# Fitting a helical minibinder to a carrier domain

The target is a carrier domain-containing protein from Actinomycetes, and the sequence used here may be just one domain of it.

Target sequence: MSIEAKSADSDVRARVRSIILQVAPNPGGVQEGRTLLVEHLEYHSLALLELGFALEDEFDLPPLDQAQVQHITTVEEIEDLVLGLIEQNAAKDAAESRD

The starting binder has 81 residues: SNFLLLEIKELQKELEELLREYSSDELETFQRVLRRLEEKMKEAEDEGDERMEIYERLFEILKRAFNEMIEEIEEELREAQ

Structure prediction before any mutation:
């Protein structure tokens, strides 16, 4: 992975973290290491739905199905999900770009 | 479809009445989420979008969450007597 690709991923992760904290019931609960969405940031089901909509809008993602998110517990896992979806959209757009 | 959007509007009205009498961060979050879901369903309906099925499932989840919140409020009011 090139330095430029790592920088782009880091930029996306920073944007995702910012949104997670903006939506979080307790943004002050972030941890030095691994931050848990429920235990630390006090996310409940409704806040998780609000987060999903905010991420969809920011990154132009397809709707997040409950099956995709039901096992996610940490901030980093949300970052990984969003990065994966962005990559999928980029691959799809490349296949259709001659339009 | 159209009847789901009418259902959302009825729930929004009930929620507005509740918020005038009993306010909480959770109910305000519910209001924001319900408003956003309505907007997304309208966009999906206009485009004939397969994403509508996902939004319908999310609305079912919101209805259950609302009923649970109402049951908790009613329990608290009963116990306060």
């Amino acid at each position: 992975m090139s330095i430029e690709a790592k920088s782009a991923d880091s930029d996306v992760r920073a944007r995702v973290r910012s949104i997670i904290l903006q939506v979080a019931p307790n943004p002050g609960g972030v941890q030095e290491g691994r931050t848990l969405l429920v235990e630390h940031l006090e996310y409940h089901s409704l806040a998780l739905l609000e987060l999903g909509f905010a991420l969809e809008d920011e990154f132009d993602l397809p709707p997040l199905d409950q099956a995709q998110v039901q096992h996610i517990t940490t901030v980093e896992e949300i970052e990984d999900l969003v990065l994966g979806l962005i990559e999928q959209n980029a691959a799809k757009d490349a296949a259709e770009s001659r339009d | 479809s159209n009847f789901l959007l009418l259902e959302i509007k009825e729930l929004q009205k009930e929620l507005e009445e509740l918020l005038r009498e009993y306010s909480s961060d959770e109910l305000e979050t519910f209001q924001r989420v319900l408003r956003r879901l309505e907007e997304k369903m309208k966009e999906a309906e206009d485009e004939g979008d397969e994403r509508m099925e996902i939004y319908e499932r999310l609305f079912e989840i919101l209805k259950r969450a609302f009923n649970e919140m109402i049951e908790e409020i009613e329990e608290e009011l009963r116990e306060a007597q």

The site on the target combines helical residues (Ser45, Leu46, Ala47, Leu49, Glu50, Phe53, Glu56 and Asp57) with loop residues (His44 and Pro62 through Asp65). The binder faces it with helices 2 and 3.

Nothing here was measured: every structure and outcome comes from computational prediction. Each trial makes replacements in the parent, the best binder so far, and is compared with it.

## Along helix 3

Trial 1 makes p.Leu62Asp, at a binder leucine that rests against target Leu49. Predicted affinity is lower. Asp62 only grazes target Leu46 and Leu49, although binder Ala65 now meets Leu46. A carboxylate beside these leucines probably gives up water without finding a polar partner.

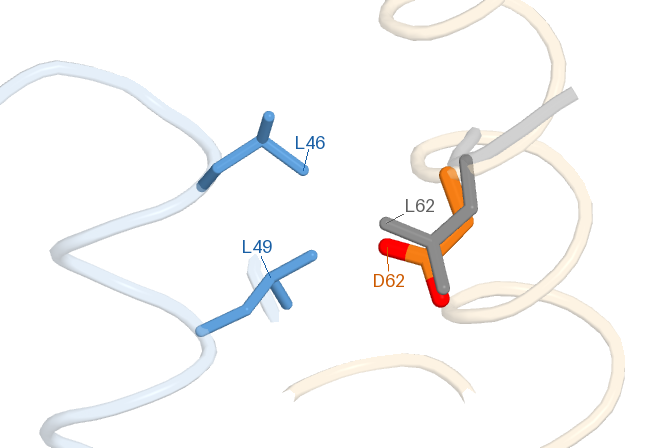
The p.Leu62Asp replacement beside target Leu46 and Leu49, with the old side chain gray, the new one orange and target residues blue. In every panel, a dashed line is a polar contact in that particular model; only those that persist from model to model count as bonds in the text.

Binder Ala65 has no consistent target contact in the parent, and trial 2 enlarges it with p.Ala65Phe. The ranking is about the same. The ring reaches target Ser45, Leu46 and Leu49, so added contact alone need not improve a design.

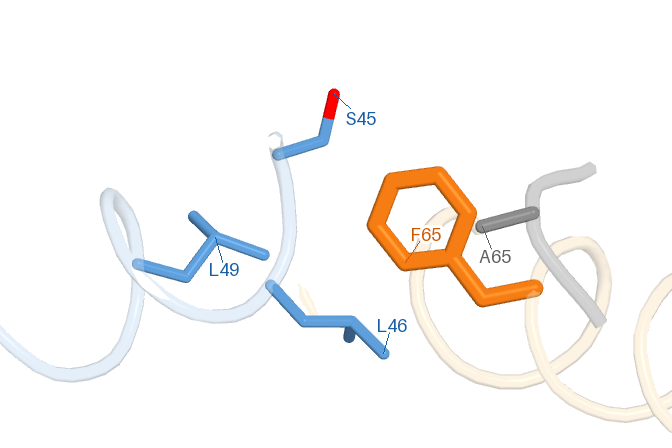
The p.Ala65Phe replacement with target Ser45, Leu46 and Leu49.

In trial 3, p.Arg51Ile replaces an arginine lying against target Pro63. Predicted affinity hardly moves. Ile51 just brushes the proline, suggesting that this contact contributes little.

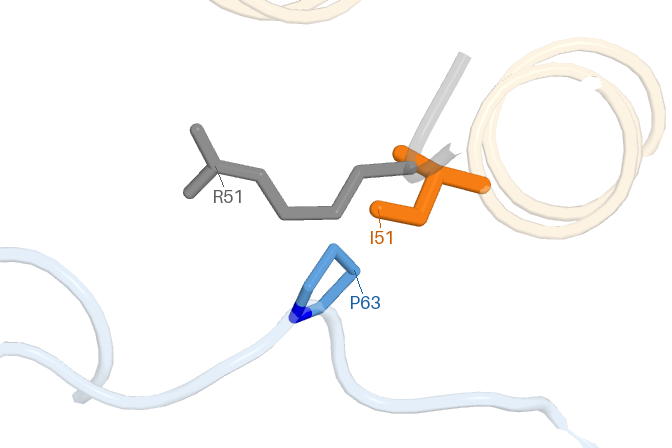
The p.Arg51Ile replacement near target Pro63.

## Helix 2 across target Leu46 and Phe53

Trial 4 combines p.Phe30Arg, p.Arg36Tyr and p.Leu37Ile. In the parent, Phe30 touches target Leu46, Arg36 and Leu37 meet target Phe53, and Arg36 forms a salt bridge with target Asp57. The variant ranks far lower. Its placement is too uncertain to read contacts from, and no single replacement can be blamed.

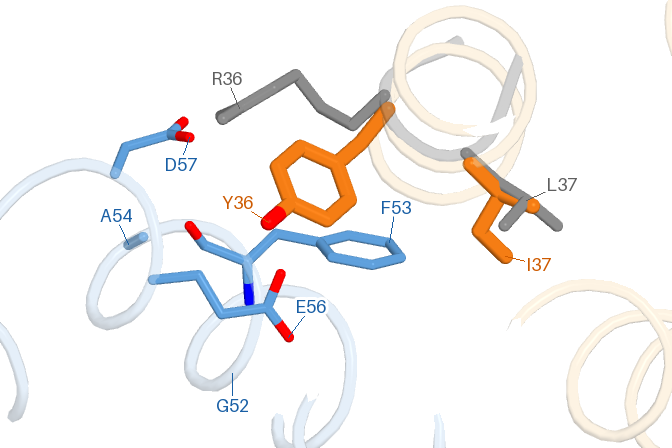
The p.Arg36Tyr and p.Leu37Ile replacements, laid onto the parent's pose, near target Phe53, Glu56 and Asp57.

Trial 5 changes only the phenylalanine on target Leu46, with p.Phe30Gln. Predicted affinity stays level. Glutamine keeps that contact, and binder Leu58 picks up target Leu49. An aromatic ring seems unnecessary at position 30.

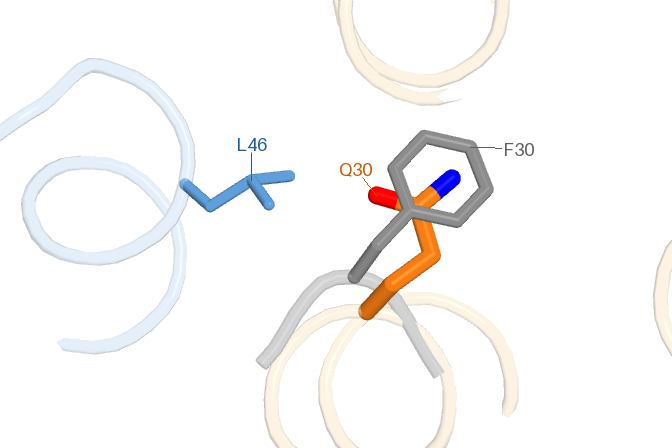
The p.Phe30Gln replacement beside target Leu46.

Trial 6 brings together p.Phe30Leu, p.Leu37Pro and p.Ile61Gln. The old side chains meet target Leu46, Phe53 and, faintly, Leu49 and Gln66, respectively. This design ranks lower. Leu30 and Pro37 keep their partners, while Gln61 settles against Leu49 and hydrogen-bonds to Gln66. The contacts do not explain the drop; proline may disturb helix 2, though it is not tested alone.

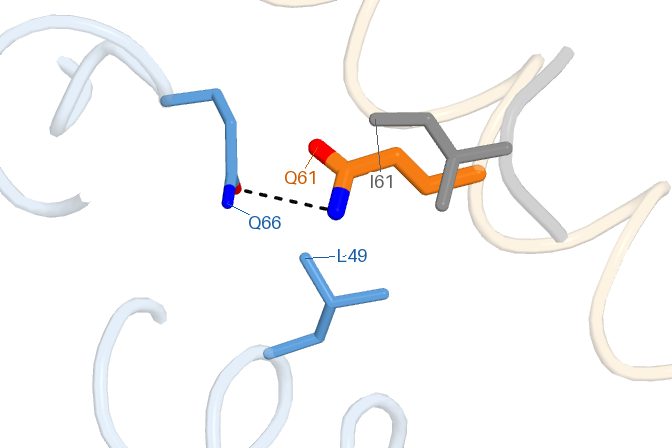
The p.Ile61Gln replacement with target Leu49 and Gln66.

## Around target Phe53 and Asp57

Binder Arg36 lies on target Phe53 and pairs with target Asp57. Trial 7 makes p.Arg36Lys. Predicted affinity is higher, and this design becomes the parent. Lysine keeps both interactions, so the contacts leave the gain unexplained. Its slimmer, flexible chain may fit more easily beside the ring.

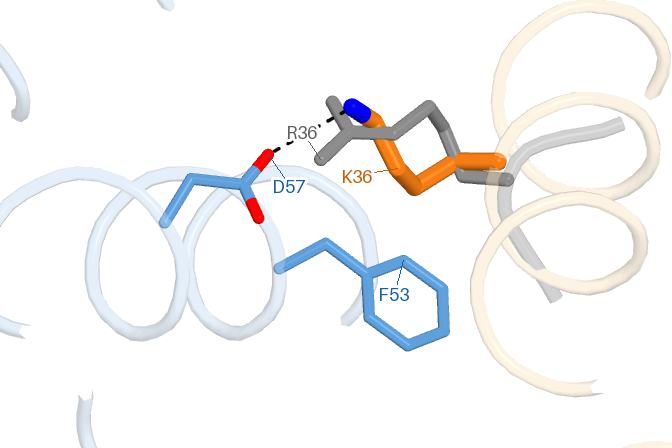
The p.Arg36Lys replacement with target Phe53 and Asp57.

Trial 8 applies p.Lys9Arg, p.Lys36Ser and p.Glu47Ser. Of the old residues, only Lys36 steadily engages the target, at Phe53 and Asp57. The result ranks lower. Ser36 still touches Phe53 but loses the salt bridge, and positions 9 and 47 remain out of contact. Binder Arg32 gains packing against target Glu50, while binder Arg57 loses its bridge to target Asp65. Shortening residue 36 may contribute, but the other replacements could too.

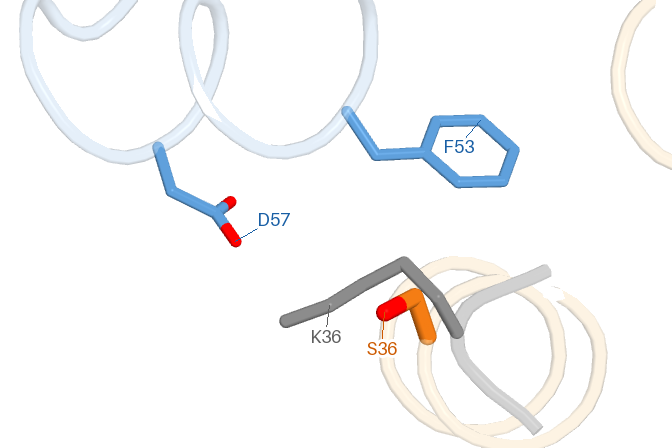
The p.Lys36Ser replacement near target Phe53 and Asp57.

In trial 9, p.Lys36Met alone replaces that lysine on target Phe53 and Asp57. Predicted affinity is essentially unchanged, and the parent stays. Met36 lies against target Phe53 and Ala54, and binder Leu58 gains target Leu49. The bridges to target Asp57 from position 36 and to Asp65 from binder Arg57 both disappear. Nonpolar packing can apparently stand in for charge here.

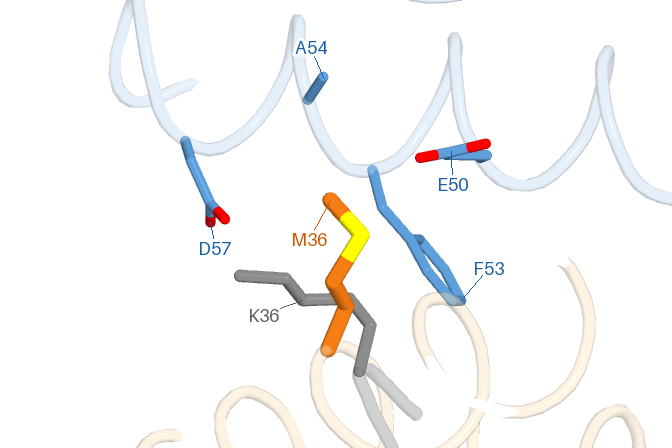
The p.Lys36Met replacement among target Glu50, Phe53, Ala54 and Asp57.

## Around target Leu49 and Glu50

Trial 10 introduces p.Val33Phe, p.Leu37Phe and p.Tyr55Thr. The parent's Val33 sits on target Leu49 and Glu50, Leu37 meets Phe53, and Tyr55 touches Pro63 and hydrogen-bonds to Glu56. Predicted affinity is far lower. No reliable arrangement of the complex emerges. The added rings might crowd the interface, and losing tyrosine might compound that.

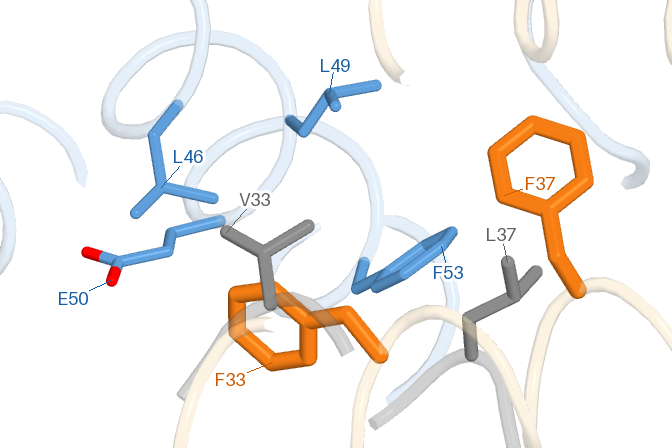
The p.Val33Phe and p.Leu37Phe replacements with target Leu46, Leu49, Glu50 and Phe53.

Binder Leu62 only skims target Leu46 and Leu49 in this parent. With p.Leu62Val, trial 11 ranks about the same. Valine keeps a faint contact with Leu49. Alongside the aspartate result, this suggests that nonpolar character matters more than size here.

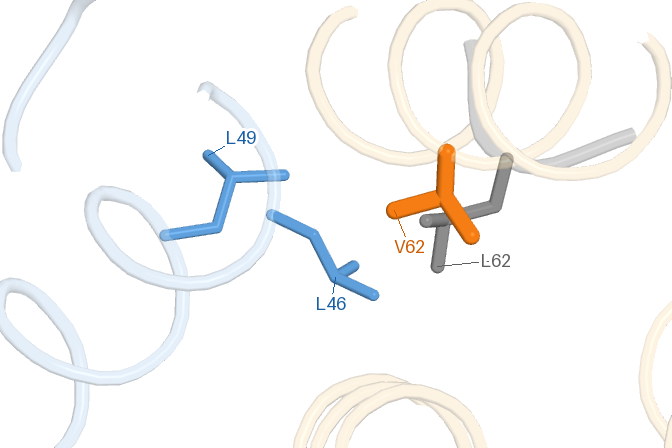
The p.Leu62Val replacement near target Leu46 and Leu49.

Trial 12 makes p.Val33Ile, at the valine on target Leu49 and Glu50. The design ranks lower. Ile33 meets target Leu46, Glu50 and Phe53 but leaves Leu49, and binder Thr29 loses Leu46. Even one extra carbon seems enough to shift the packing in this snug spot.

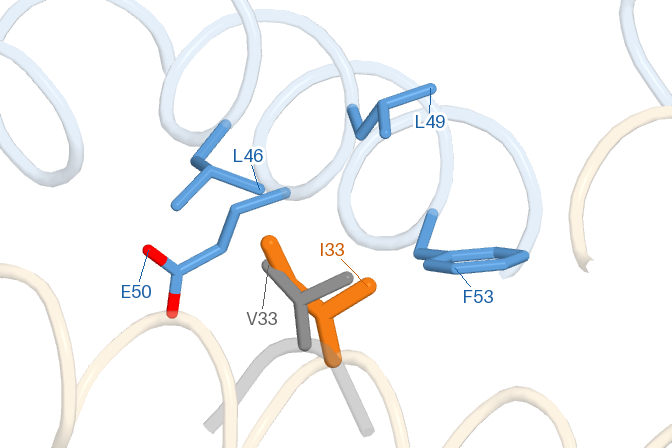
The p.Val33Ile replacement among target Leu46, Leu49, Glu50 and Phe53.

Trial 13 combines p.Arg32His, p.Lys36Val and p.Ile54His. Arg32 bridges to target Glu50, Lys36 engages Phe53 and Asp57, and Ile54 rests on Pro63. Predicted affinity is much lower. His32 merely grazes Glu50, Val36 retains only Phe53, and His54 skims the loop at Pro63, Leu64 and Gln66. Binder Val33 gains target Leu46, but binder Arg57 lets go of Asp65. Losing salt bridges and loop packing together plausibly accounts for the fall.

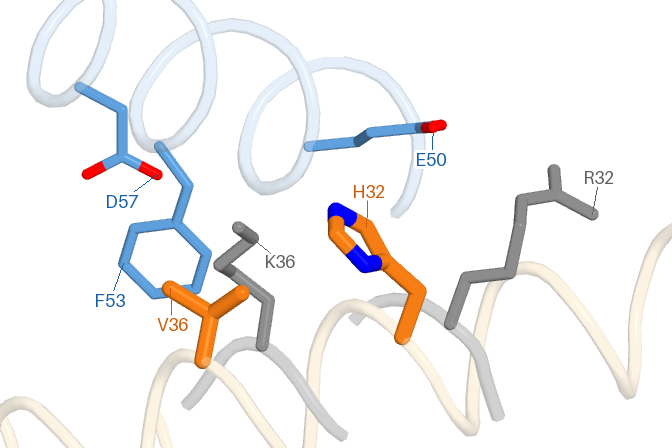
The p.Lys36Val and p.Arg32His replacements with target Glu50, Phe53 and Asp57.

## From target Leu46 to the Pro63 loop

Trial 14 makes p.Thr29Leu, p.Leu58Phe and p.Glu72Asp. Thr29 touches target His44 and Leu46, Leu58 touches Phe53, and Glu72 has no regular partner. The variant ranks higher and becomes the parent, carrying all three replacements forward. Leu29 lies against Leu46 and Glu50, Phe58 spans Leu49, Phe53 and Pro63, and Asp72 stays clear of the target. Fuller nonpolar packing is a likely reason, though no replacement is isolated.

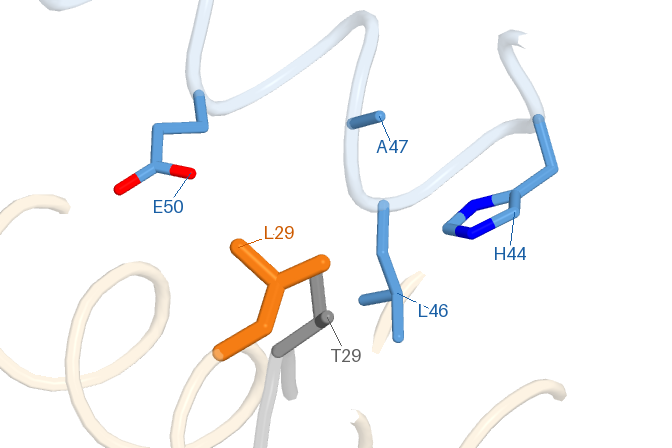
The p.Thr29Leu replacement with target His44, Leu46, Ala47 and Glu50.

Trial 15 tests p.Phe30Leu by itself, where the ring meets target Leu46. Predicted affinity holds steady. Leucine preserves the contact, as glutamine does, so this position appears tolerant.

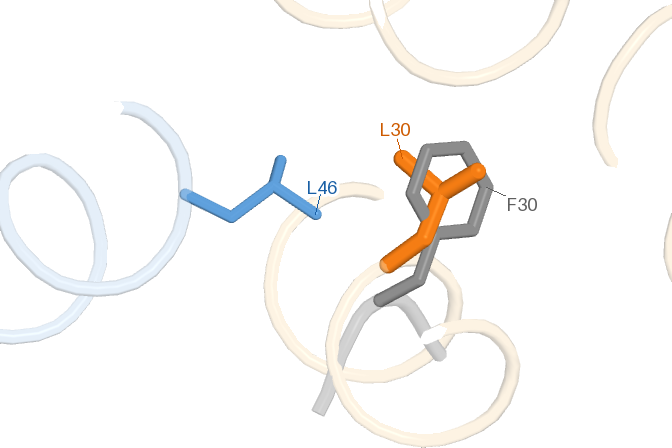
The p.Phe30Leu replacement beside target Leu46.

For trial 16, p.Arg51Leu replaces the arginine on target Pro63. It ranks level with the parent. Leu51 stays on the proline, and binder Val33 gains target Leu46. As with isoleucine, removing the charge seems to matter little.

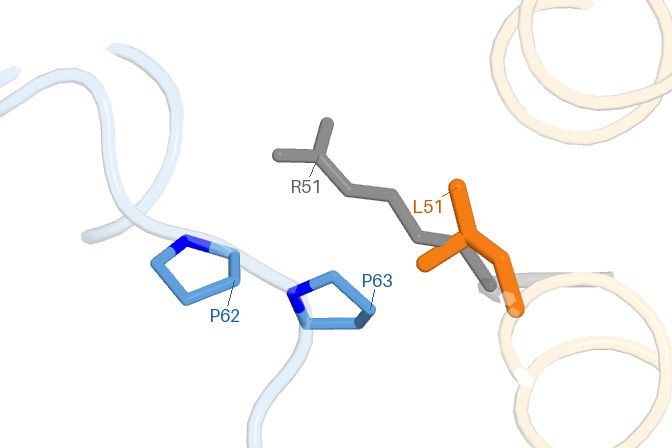
The p.Arg51Leu replacement beside target Pro62 and Pro63.

Trial 17 joins p.Leu29Met, p.Ile54Val and p.Tyr55Lys. Leu29 covers target Leu46 and Glu50, Ile54 meets Pro63 and Asp65, and Tyr55 lies on Phe53 and Pro63 while hydrogen-bonding to Glu56. This design ranks far lower. Met29 trades Glu50 for Ala47, Val54 keeps only Asp65, and Lys55 scarcely reaches Pro63. Binder Phe58 also loses Pro63, although Val33 gains Leu46. Uncovering the proline may be the main cost of the combination.

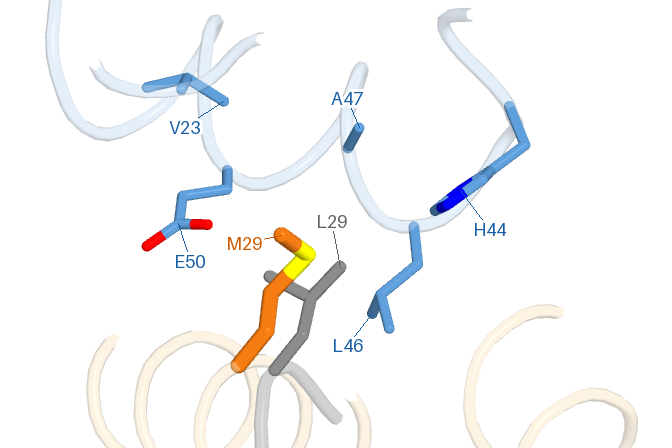
The p.Leu29Met replacement near target His44, Leu46, Ala47 and Glu50.

Trial 18 makes p.Leu29Tyr, p.Phe58Trp and p.Ile61Leu. In the parent, Leu29 touches target Leu46 and Glu50, Phe58 spans Leu49, Phe53 and Pro63, and Ile61 meets Leu49. Predicted affinity is lower. Tyr29 adds His44 and a hydrogen bond to Glu50. Trp58 shifts to Leu48, Leu49 and Gln66, hydrogen-bonding to the Leu64 backbone, and Leu61 moves to Gln66. Binder Leu62 gains Leu46, but Val33 loses Glu50 and Phe53. The larger rings may displace packing that the new hydrogen bonds cannot make up for.

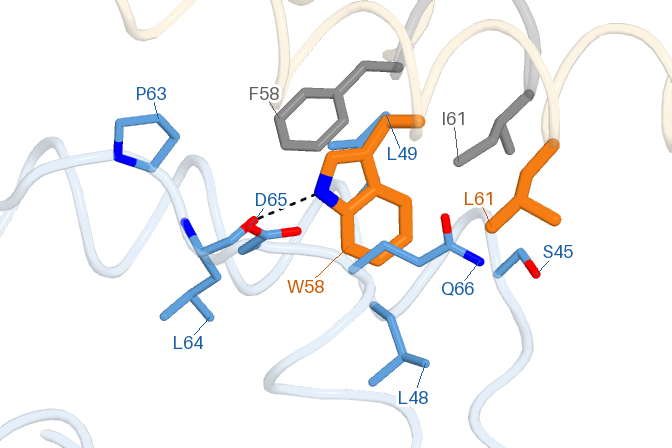
The p.Phe58Trp and p.Ile61Leu replacements with target Leu48, Leu49, Pro63, Leu64 and Gln66.

## The interface as a whole

The best design comes from trial 14 and carries p.Thr29Leu, p.Arg36Lys, p.Leu58Phe and p.Glu72Asp. It ranks far higher than the start, with a confidently predicted interface.

Final sequence: SNFLLLEIKELQKELEELLREYSSDELELFQRVLRKLEEKMKEAEDEGDERMEIYERFFEILKRAFNEMIEDIEEELREAQ

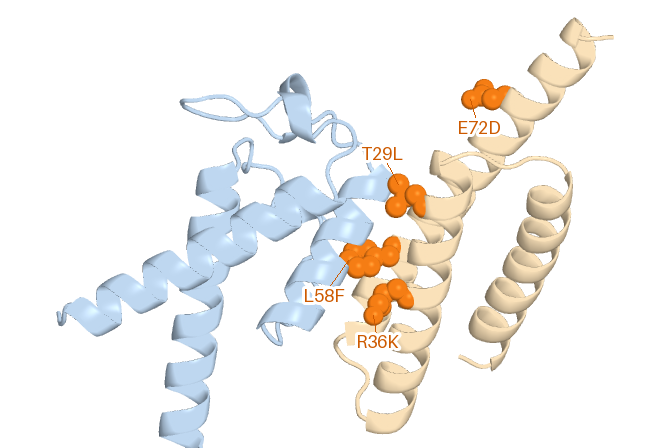
The final complex, with the target pale blue, the binder pale orange and side chains that differ from the start as orange spheres.

The predictions favor close nonpolar coverage of target Leu46, Leu49, Phe53 and Pro63. On binder helix 2, that means leucine at 29 and 37 and a compact valine at 33. On helix 3, Ile54, Tyr55 and Phe58 cover the proline, while Ile61 and a nonpolar residue at 62 meet Leu49. Support for positions 29, 37, 54, 55, 58 and 61 comes only from combined replacements.

Around this patch, binder Arg32, Lys40 and Arg57 pair with target acids, though those bridges are never tested individually. Position 36 does best with a long, flexible lysine or methionine, while 30, 51 and 65 tolerate the single replacements tried. The predictions argue against aspartate at 62 and extra bulk at 33 and, less directly, against proline at 37, tryptophan at 58 and giving up the tyrosine at 55.